A binder for this site on Corynebacterium phosphoglycolate phosphatase faces a chemically mixed surface. A short strand and the helices and loops around it place small aliphatic side chains among many carboxylates and a few arginines. Covering such a surface displaces water from nonpolar and polar groups alike, and any polar group left buried without a partner carries a cost.

The target sequence: MTALLFDLYGVLMEGRTAEGCRRVEVAAGVSDVDALWTAYHQLRPAYEVGAHSDQHWWEKVAAFAGAPELDVEAAITADWETLMNPFYENVDTVLKLHDAGYTCGVVGDLPVSIAERLRARQEWLDEFDAVIFSCDIGVRQPDTRVYTVAVDAMGATASDTIFFDDDPAHVAAAKAAGLQGRVFTSVADIAEL

The starting design, a 91-residue minibinder: MRRRGRRRLQLFVKNRGEIKVSPYDVYLGDDIAAVKLKEILEELGVDLEKAEEVRAVIMDSEDAERLKRILEKQAEELNREYPGLRVVVRR

Predicted complex (target, then binder):
């Protein structure tokens, strides 16, 4: 019985746009935006596995970026607000496959507060057989435990599960865990099913 | 299955000394005040003496604040009763 597993950001949720990035920069109020994004990306993995509160994490970003002027509260708000847009066409297509009898799951790498905001705002997540967020399990992609937890939660078999992600490294990790994998480029990739 | 009622918990259990994280889906009845997290975990076969971490994720947004308070109190009781166990409630 075929199961379908989808990454969240880049497949079902839009990643932060260039406009969204500028909103974070303005909210943070930093003069060196390159230092901000360097700190953001280097420190993000620990945040995504639930290691830090929002406040503490953004204070670490400020320290790493050399930006004591960083407005932590405004940055927290801009961070989650700029990550709340679904790819509705993709979501609708997956849910039609679910209605047609496919078991469907989601994996996503994101911090606790963003996960809470998504669950509150994106009710379509409740339609999935499993929703696995890195902050809830303490590991993130490409750790193979992400895929094994998801397959278990779906009640599926790894070799009968197809993982879709726009990141080829994540697809390779899913294959190493015994799943099938396809790099996601557009909704056409799932329409072939 | 399409959503209805939104009285669902996801539980993620990790045992001490093991790599595996075990997921469980739990559907609660209408009376969330009657929820007993310890009994749920025991019925799922979780050995609380060996468990290192239990993460309980609330999927029901309509009752979520009340359910979170109920579960957080129970988590505190479990954390005291089992010193090697960390129980965390998420919304």

All structures and binding effects described here are computed, and none is measured. Substitutions are always in the binder, and each variant is built on and compared with the running best, initially the starting design.

## Variant 1: Arg90Met

Arg90, on the binder's fourth strand, rests against target Val112. The Arg90Met variant's predicted affinity sinks below the running best. No reliable pose emerges, but since methionine keeps a long nonpolar chain, the missing guanidinium group may be the cause.

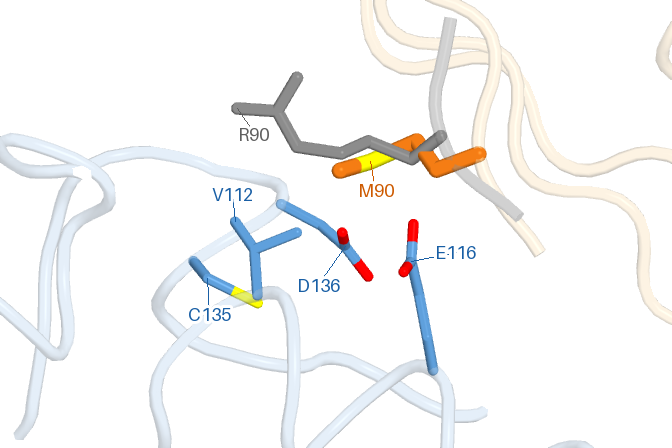
Arg90Met, with the old side chain in gray, the new one in orange, and target Val112, Glu116, Cys135 and Asp136 in blue. Each close-up shows one of several predicted models, with close polar atoms joined by dashes; a bond that most other predictions lack is treated as absent in the text.

## Variant 2: Arg90Lys

Arg90Lys keeps a positive charge at the same position beside target Val112. In the model, it renders the binder less sticky toward the target, and the placement is uncertain. Charge alone seems insufficient, which points to arginine's reach or its hydrogen-bonding geometry.

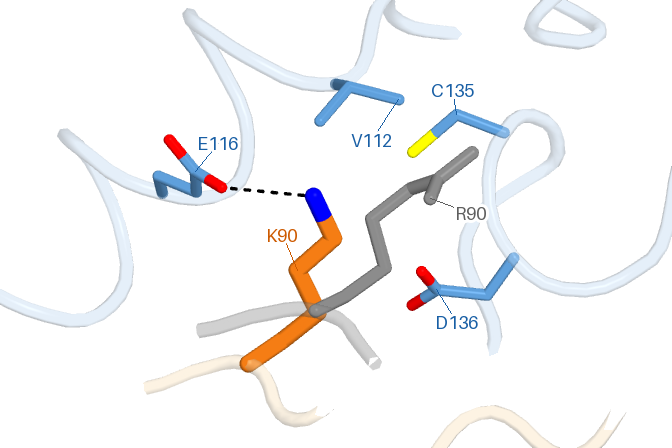
Arg90Lys beside target Val112, Glu116, Cys135 and Asp136.

## Variant 3: Gln10Phe

Gln10, on the binder's first strand, hydrogen-bonds to the backbone of target Val131. What Gln10Phe produces is weaker predicted binding, with no well-defined complex. A phenyl ring cannot replace that bond and may leave a backbone group unsatisfied.

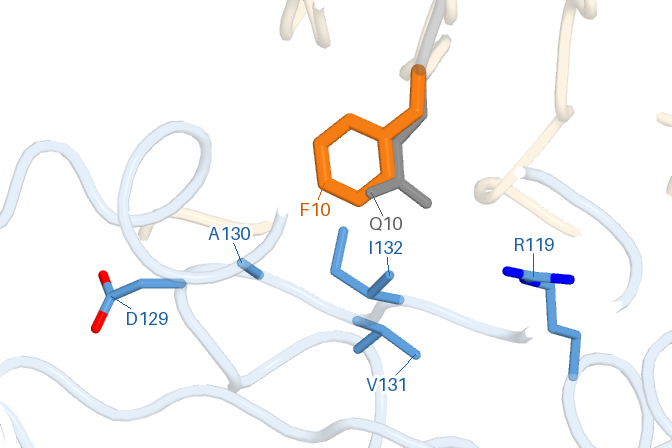
Gln10Phe laid onto the earlier design's pose, near target Ala130, Val131 and Ile132.

## Variant 4: Val21Lys+Met59His

The binder's loop residue Val21 lies against target Ile137, while Met59, on its third strand, only grazes target Arg119 and Asp126. Computationally, the binder carrying Val21Lys+Met59His binds unfavorably compared with the running best. Its pose is unresolved. A charge beside nonpolar Ile137 is a plausible cost, though either substitution could be responsible.

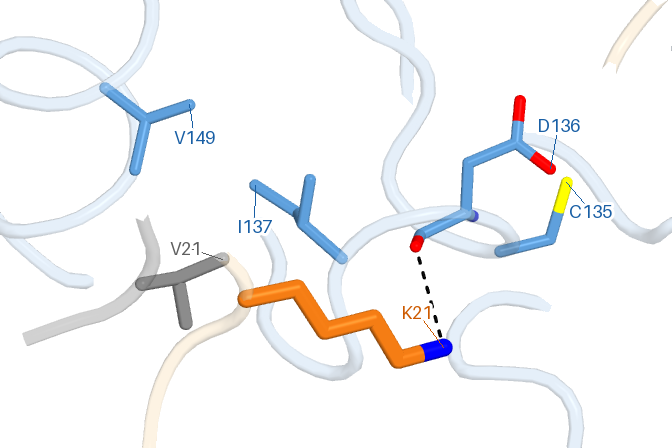
Val21Lys with target Cys135, Asp136, Ile137 and Val149.

## Variant 5: Arg8Met

Arg8, on the binder's first strand, donates a hydrogen bond to the backbone of target Asp129. The model's output for Arg8Met is impaired binding. The new contacts cannot be trusted, but methionine's side chain has no donor, so loss of that bond is a likely reason.

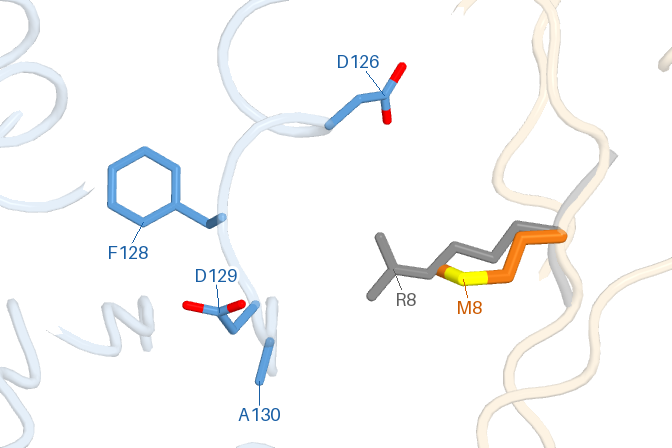
Arg8Met laid onto the earlier design's pose, near target Asp126, Phe128 and Asp129.

## Variant 6: Phe12Tyr+Met59Gln

Phe12, also on the first strand, nestles among target Ile132, Asp136, Ile137 and Val149, and binder Met59 brushes target Arg119 and Asp126. With Phe12Tyr+Met59Gln, predicted binding suffers, and no dependable pose is found. Burying a hydroxyl in a largely nonpolar patch may be costly, but its effect cannot be separated from the glutamine's.

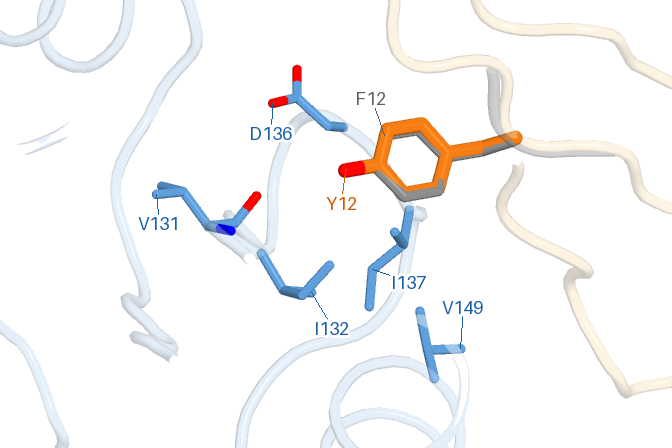
Phe12Tyr laid onto the earlier design's pose, among target Ile132, Asp136, Ile137 and Val149.

## Variant 7: Arg55Glu+Met59Glu

Arg55, on the binder's third strand, bonds to the backbone of target Cys135 and leans on Asp136; binder Met59 sits loosely by target Arg119 and Asp126. The Arg55Glu+Met59Glu variant's affinity is expected to fall below the running best. Its geometry is uncertain, but both new carboxylates would face target aspartates, suggesting repulsion.

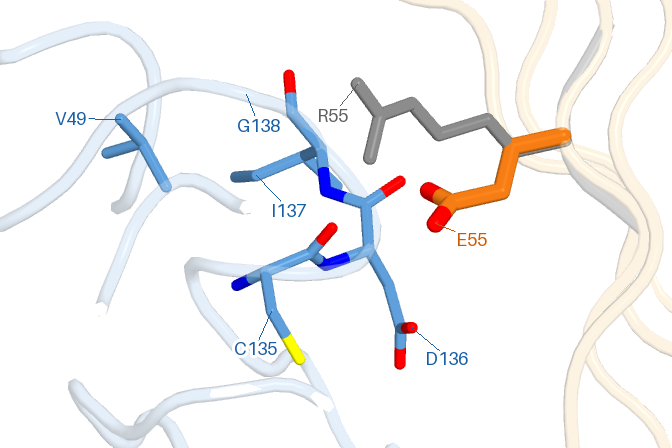
Arg55Glu laid onto the earlier design's pose, near target Cys135, Asp136 and Ile137.

## Variant 8: Arg2His

Arg2, in the binder's N-terminal loop, has no lasting target contact in the starting design. Arg2His leaves the modelled binder less sticky toward the target and without a clear pose. The contacts do not explain this.

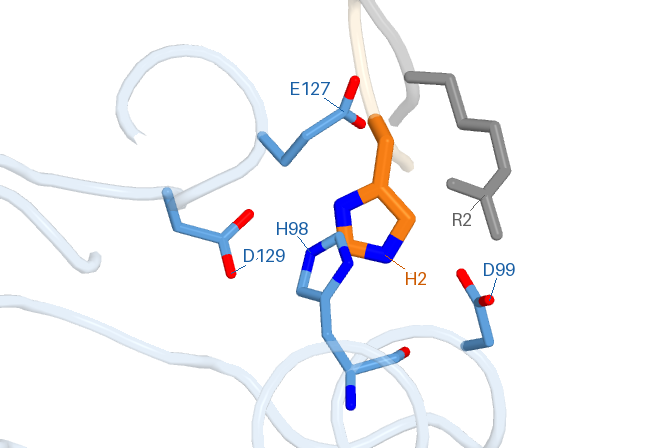
Arg2His laid onto the earlier design's pose, with target His98, Asp99, Glu127 and Asp129.

## Variant 9: Val21Ala+Arg91Glu

Binder Val21 touches target Ile137, and the binder's last residue, Arg91, just reaches target Glu116. Val21Ala+Arg91Glu produces weaker computed binding, with no convincing placement. Reduced nonpolar contact, an acid near another acid, or both could account for it.

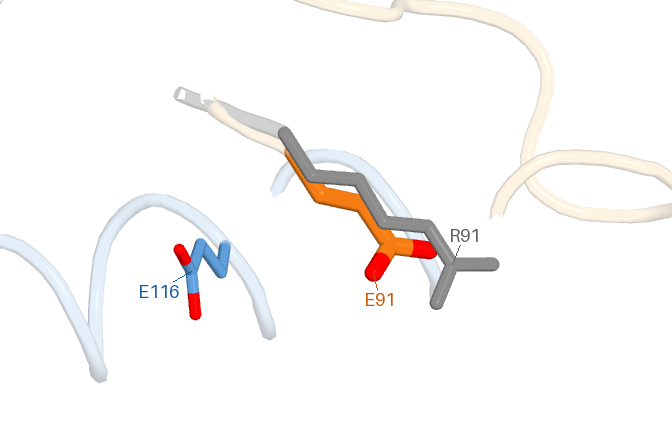
Arg91Glu with target Glu116.

## Variant 10: Arg2Tyr+Pro23Tyr

Binder Arg2 has no steady partner, whereas Pro23, on the second strand, sits against target Val149, Asp152 and Ala153. Computationally, the binder carrying Arg2Tyr+Pro23Tyr binds comparably to the running best, which remains the starting design.

Tyr2 stays free, while Tyr23 meets target Ala130 and bonds to the Val131 backbone. Binder Val21 trades target Ile137 for Ile132 and Ala153, binder Ile19 takes up Ile137, and binder Phe12 loses Ile132. Gains and losses apparently cancel.

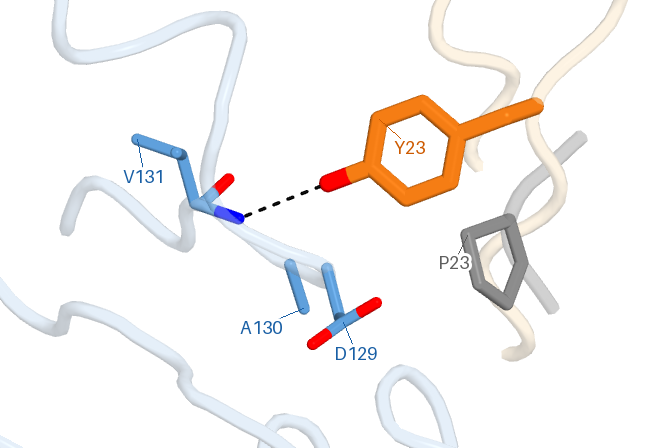
Pro23Tyr, with the old binder laid onto the new pose, near target Asp129, Ala130 and Val131.

## Variant 11: Val21Ile+Met59Arg

Val21Ile+Met59Arg enlarges the side chain against target Ile137 and puts a cation where methionine skims target Arg119 and Asp126. The model reports greatly improved binding, and this variant becomes the running best.

Ile21 now contacts target Val149, while Arg59 forms a salt bridge with target Asp126 and lies against Val131. Binder Arg55 gains target Ile137, and binder Val57 loses target Arg119. Better nonpolar fit and charge pairing may both contribute, in unknown shares.

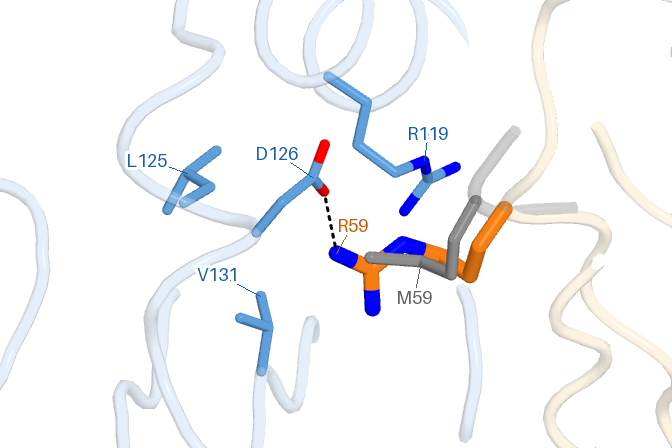
Met59Arg with target Arg119, Leu125, Asp126 and Val131.

## Variant 12: Asp25Ile

Asp25, on the binder's second strand, makes no consistent contact with the target. With Asp25Ile, predicted binding improves greatly, and the substitution is carried forward.

Ile25 covers target Ala130 and Ala153. Binder Arg8 gains bonds to the backbone of target Asp126 and Phe128, and binder Val57 regains target Arg119, although binder Arg59 loses its salt bridge. The alanine methyl groups probably suit a hydrocarbon neighbor far better than a carboxylate, which is costly to strip of water.

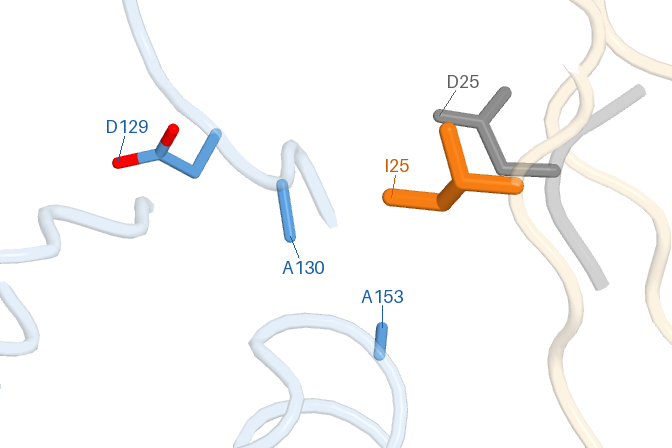
Asp25Ile with target Asp129, Ala130 and Ala153.

## Variant 13: Arg2Asn+Arg91Gln

In the running best, binder Arg2 forms a salt bridge with target Glu127, and the backbone of binder Arg91 bonds to target Arg119. The Arg2Asn+Arg91Gln variant's predicted affinity stays about level, so the pair is not kept. Asn2 loses the bridge, which may be too exposed to matter much. Gln91 preserves the backbone bond, which needs no arginine side chain.

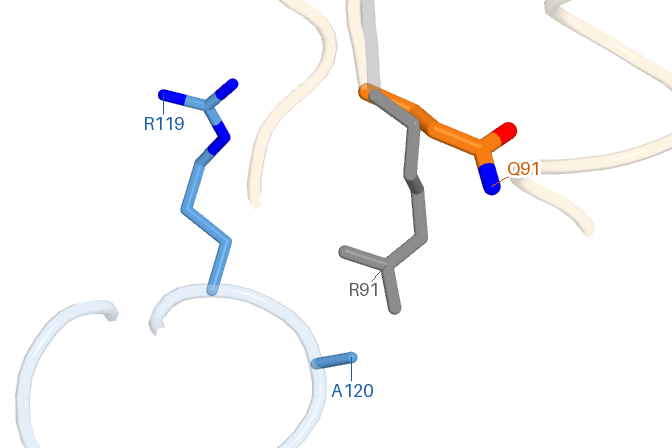
Arg91Gln with target Arg119 and Ala120.

## Variant 14: Glu53Trp+Asp60Gly

Glu53, on the binder's third strand, has no stable target partner, and Asp60, in the following loop, hardly meets target Asp126. In the prediction, Glu53Trp+Asp60Gly renders the binder stickier toward the target, making it the running best.

Trp53 settles on target Ile137, and the Gly60 backbone bonds to target Asp126. Binder Ile25 loses target Ala153, and binder Arg55 its bond to target Cys135. The new contacts and the removal of acids near an acidic surface could all help; neither substitution is tested alone.

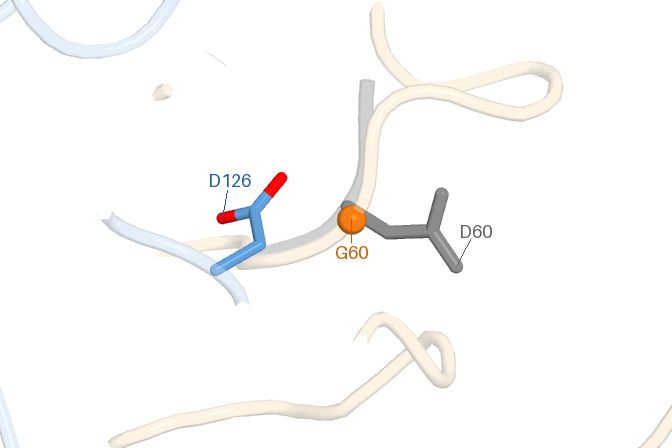
Asp60Gly with target Asp126.

## Variant 15: Gln10Glu+Pro23Ile

Binder Gln10 bonds to the backbone of target Val131, and binder Pro23 rests on target Val149, Asp152 and Ala153. What Gln10Glu+Pro23Ile produces is much weaker predicted binding.

Glu10 scarcely reaches Val131, and Ile23 loses Val149. Binder Arg8 and Gly60 lose their bonds to target Asp126, though binder Arg59 recovers its salt bridge there. Charged glutamate lacks glutamine's donor group, a plausible cause, but the proline's replacement may also count.

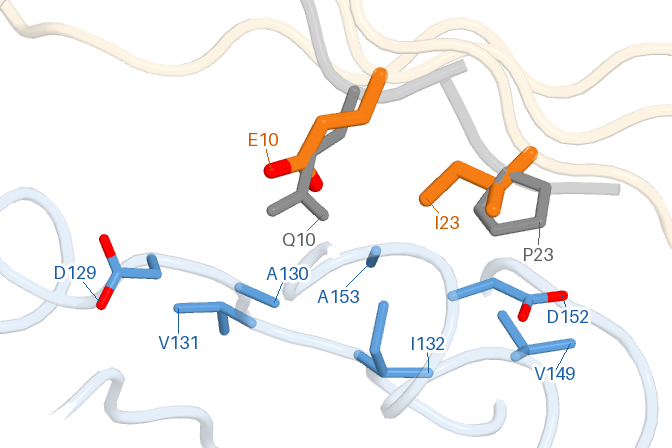
Gln10Glu+Pro23Ile with target Val131, Val149, Asp152 and Ala153.

## Variant 16: Phe12Ile

Phe12Ile puts a smaller, branched side chain where the ring touches target Ile132, Asp136, Ile137 and Val149. Computationally, this variant binds comparably to the running best, and it is not adopted. Ile12 retains only Ile137, but binder Ile19 and Ile21 gain contact with target Arg145 and Val139, respectively, which may compensate.

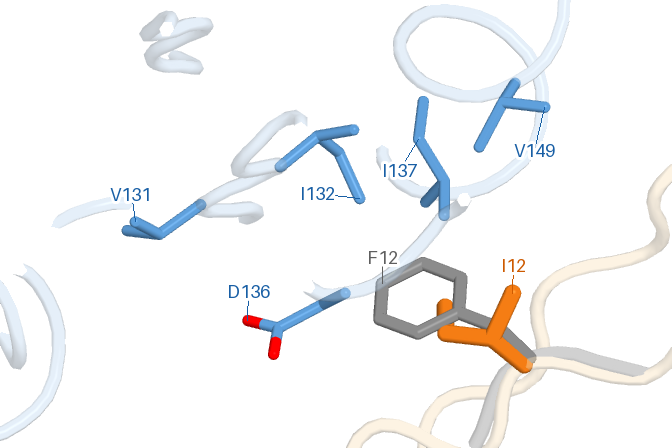
Phe12Ile among target Ile132, Asp136, Ile137 and Val149.

## Variant 17: Pro23Val+Arg55Glu

Binder Pro23 contacts target Val149, Asp152 and Ala153, while binder Arg55 lies against target Asp136. The model's output for Pro23Val+Arg55Glu is severely impaired binding.

Neither new residue holds a target contact. Binder Val57 and Arg90 both lose target Asp136, and Arg90 also loses its bond to the target Cys135 backbone. Repulsion from Glu55 may unsettle this region, although the lost proline contacts could matter too.

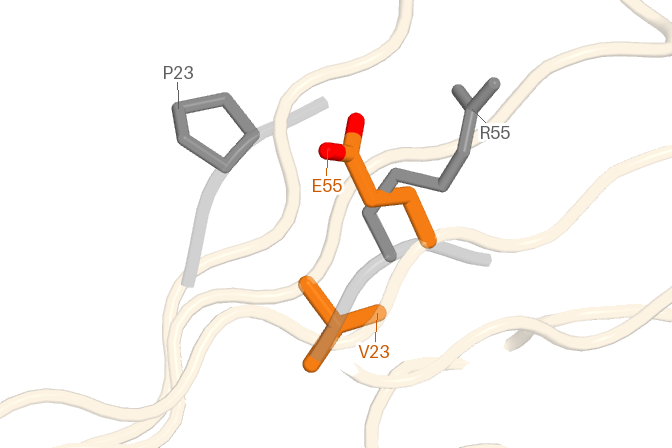
Pro23Val+Arg55Glu, with the old binder laid onto the new pose and no target residue close enough to draw.

## Variant 18: Arg4Lys+Val57Arg

The binder's loop residue Arg4 forms salt bridges with target Asp99 and Glu127, and Val57, on its third strand, touches target Arg119 and Asp136. With Arg4Lys+Val57Arg, predicted binding suffers.

Lys4 still touches Glu127 but bridges only to Asp99. Arg57 meets target Phe133 and pairs with Asp136, while binder Arg91 loses its backbone bond to target Arg119. The new salt bridge seemingly fails to repay these losses, perhaps because a bulky cation fits poorly near Arg119.

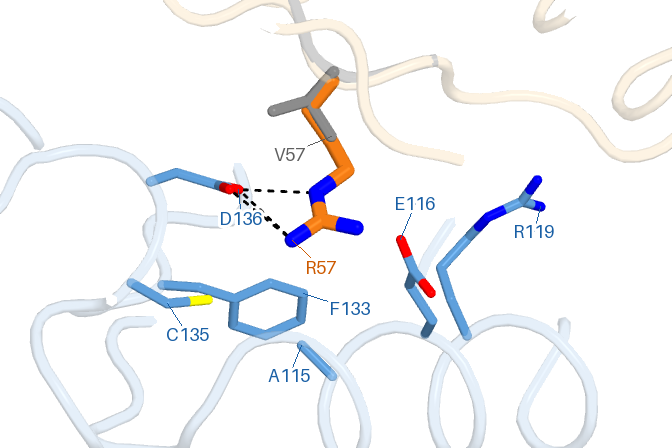
Val57Arg with target Glu116, Arg119, Phe133 and Asp136.

## What this target wants

The best design overall is variant 14, which carries Val21Ile+Asp25Ile+Glu53Trp+Met59Arg+Asp60Gly. It is predicted to bind far better than the starting design, through a confidently modelled interface.

Its sequence: MRRRGRRRLQLFVKNRGEIKISPYIVYLGDDIAAVKLKEILEELGVDLEKAEWVRAVIRGSEDAERLKRILEKQAEELNREYPGLRVVVRR

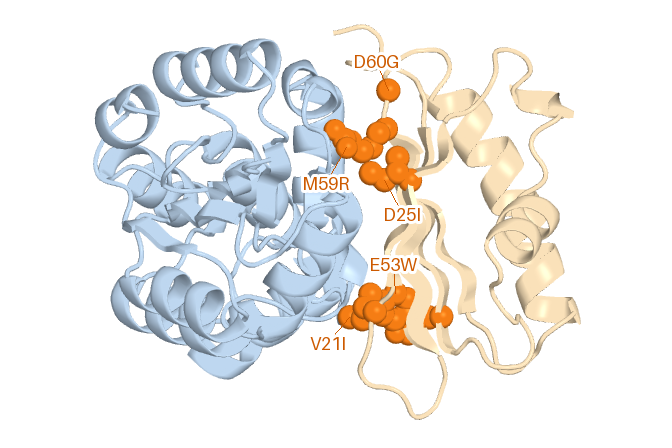
The whole final complex, with the target in pale blue, the binder in pale orange and side chains that differ from the start as orange spheres.

The predictions favor hydrogen-bond donors along the target's exposed backbone. Binder Arg8 reaches target Asp126 and Phe128, binder Gln10 reaches target Val131, and binder Arg59 reaches target Leu125 and Phe128. The binder's own backbone adds bonds from Gly60 to target Asp126 and from Arg91 to target Arg119.

They also favor nonpolar cover for target Ala130, Ile132, Ile137, Val149 and Ala153, supplied by binder Phe12, Ile21, Pro23, Ile25 and Trp53. Isoleucine at position 25 is the only gain traced to a single substitution. Position 12 accepts phenylalanine or isoleucine, and proline is the safest choice at 23, though tyrosine is tolerated in a rearranged interface.

Near the target's acids, arginine is generally preferred: binder Arg4 faces target Asp99 and Glu127, and binder Arg55 and Arg90 face target Asp136. Neither lysine nor methionine stands in at 90, while the side chains at 2 and 91 appear more forgiving once Ile21, Ile25 and Arg59 are present.

The predictions argue against nonpolar replacements at binder positions 8 and 10 and against aspartate at 25. On the less certain evidence of paired substitutions, they also disfavor acids at 10, 55 and 59, tyrosine at 12, a charged or very small residue at 21, and arginine in place of the compact Val57.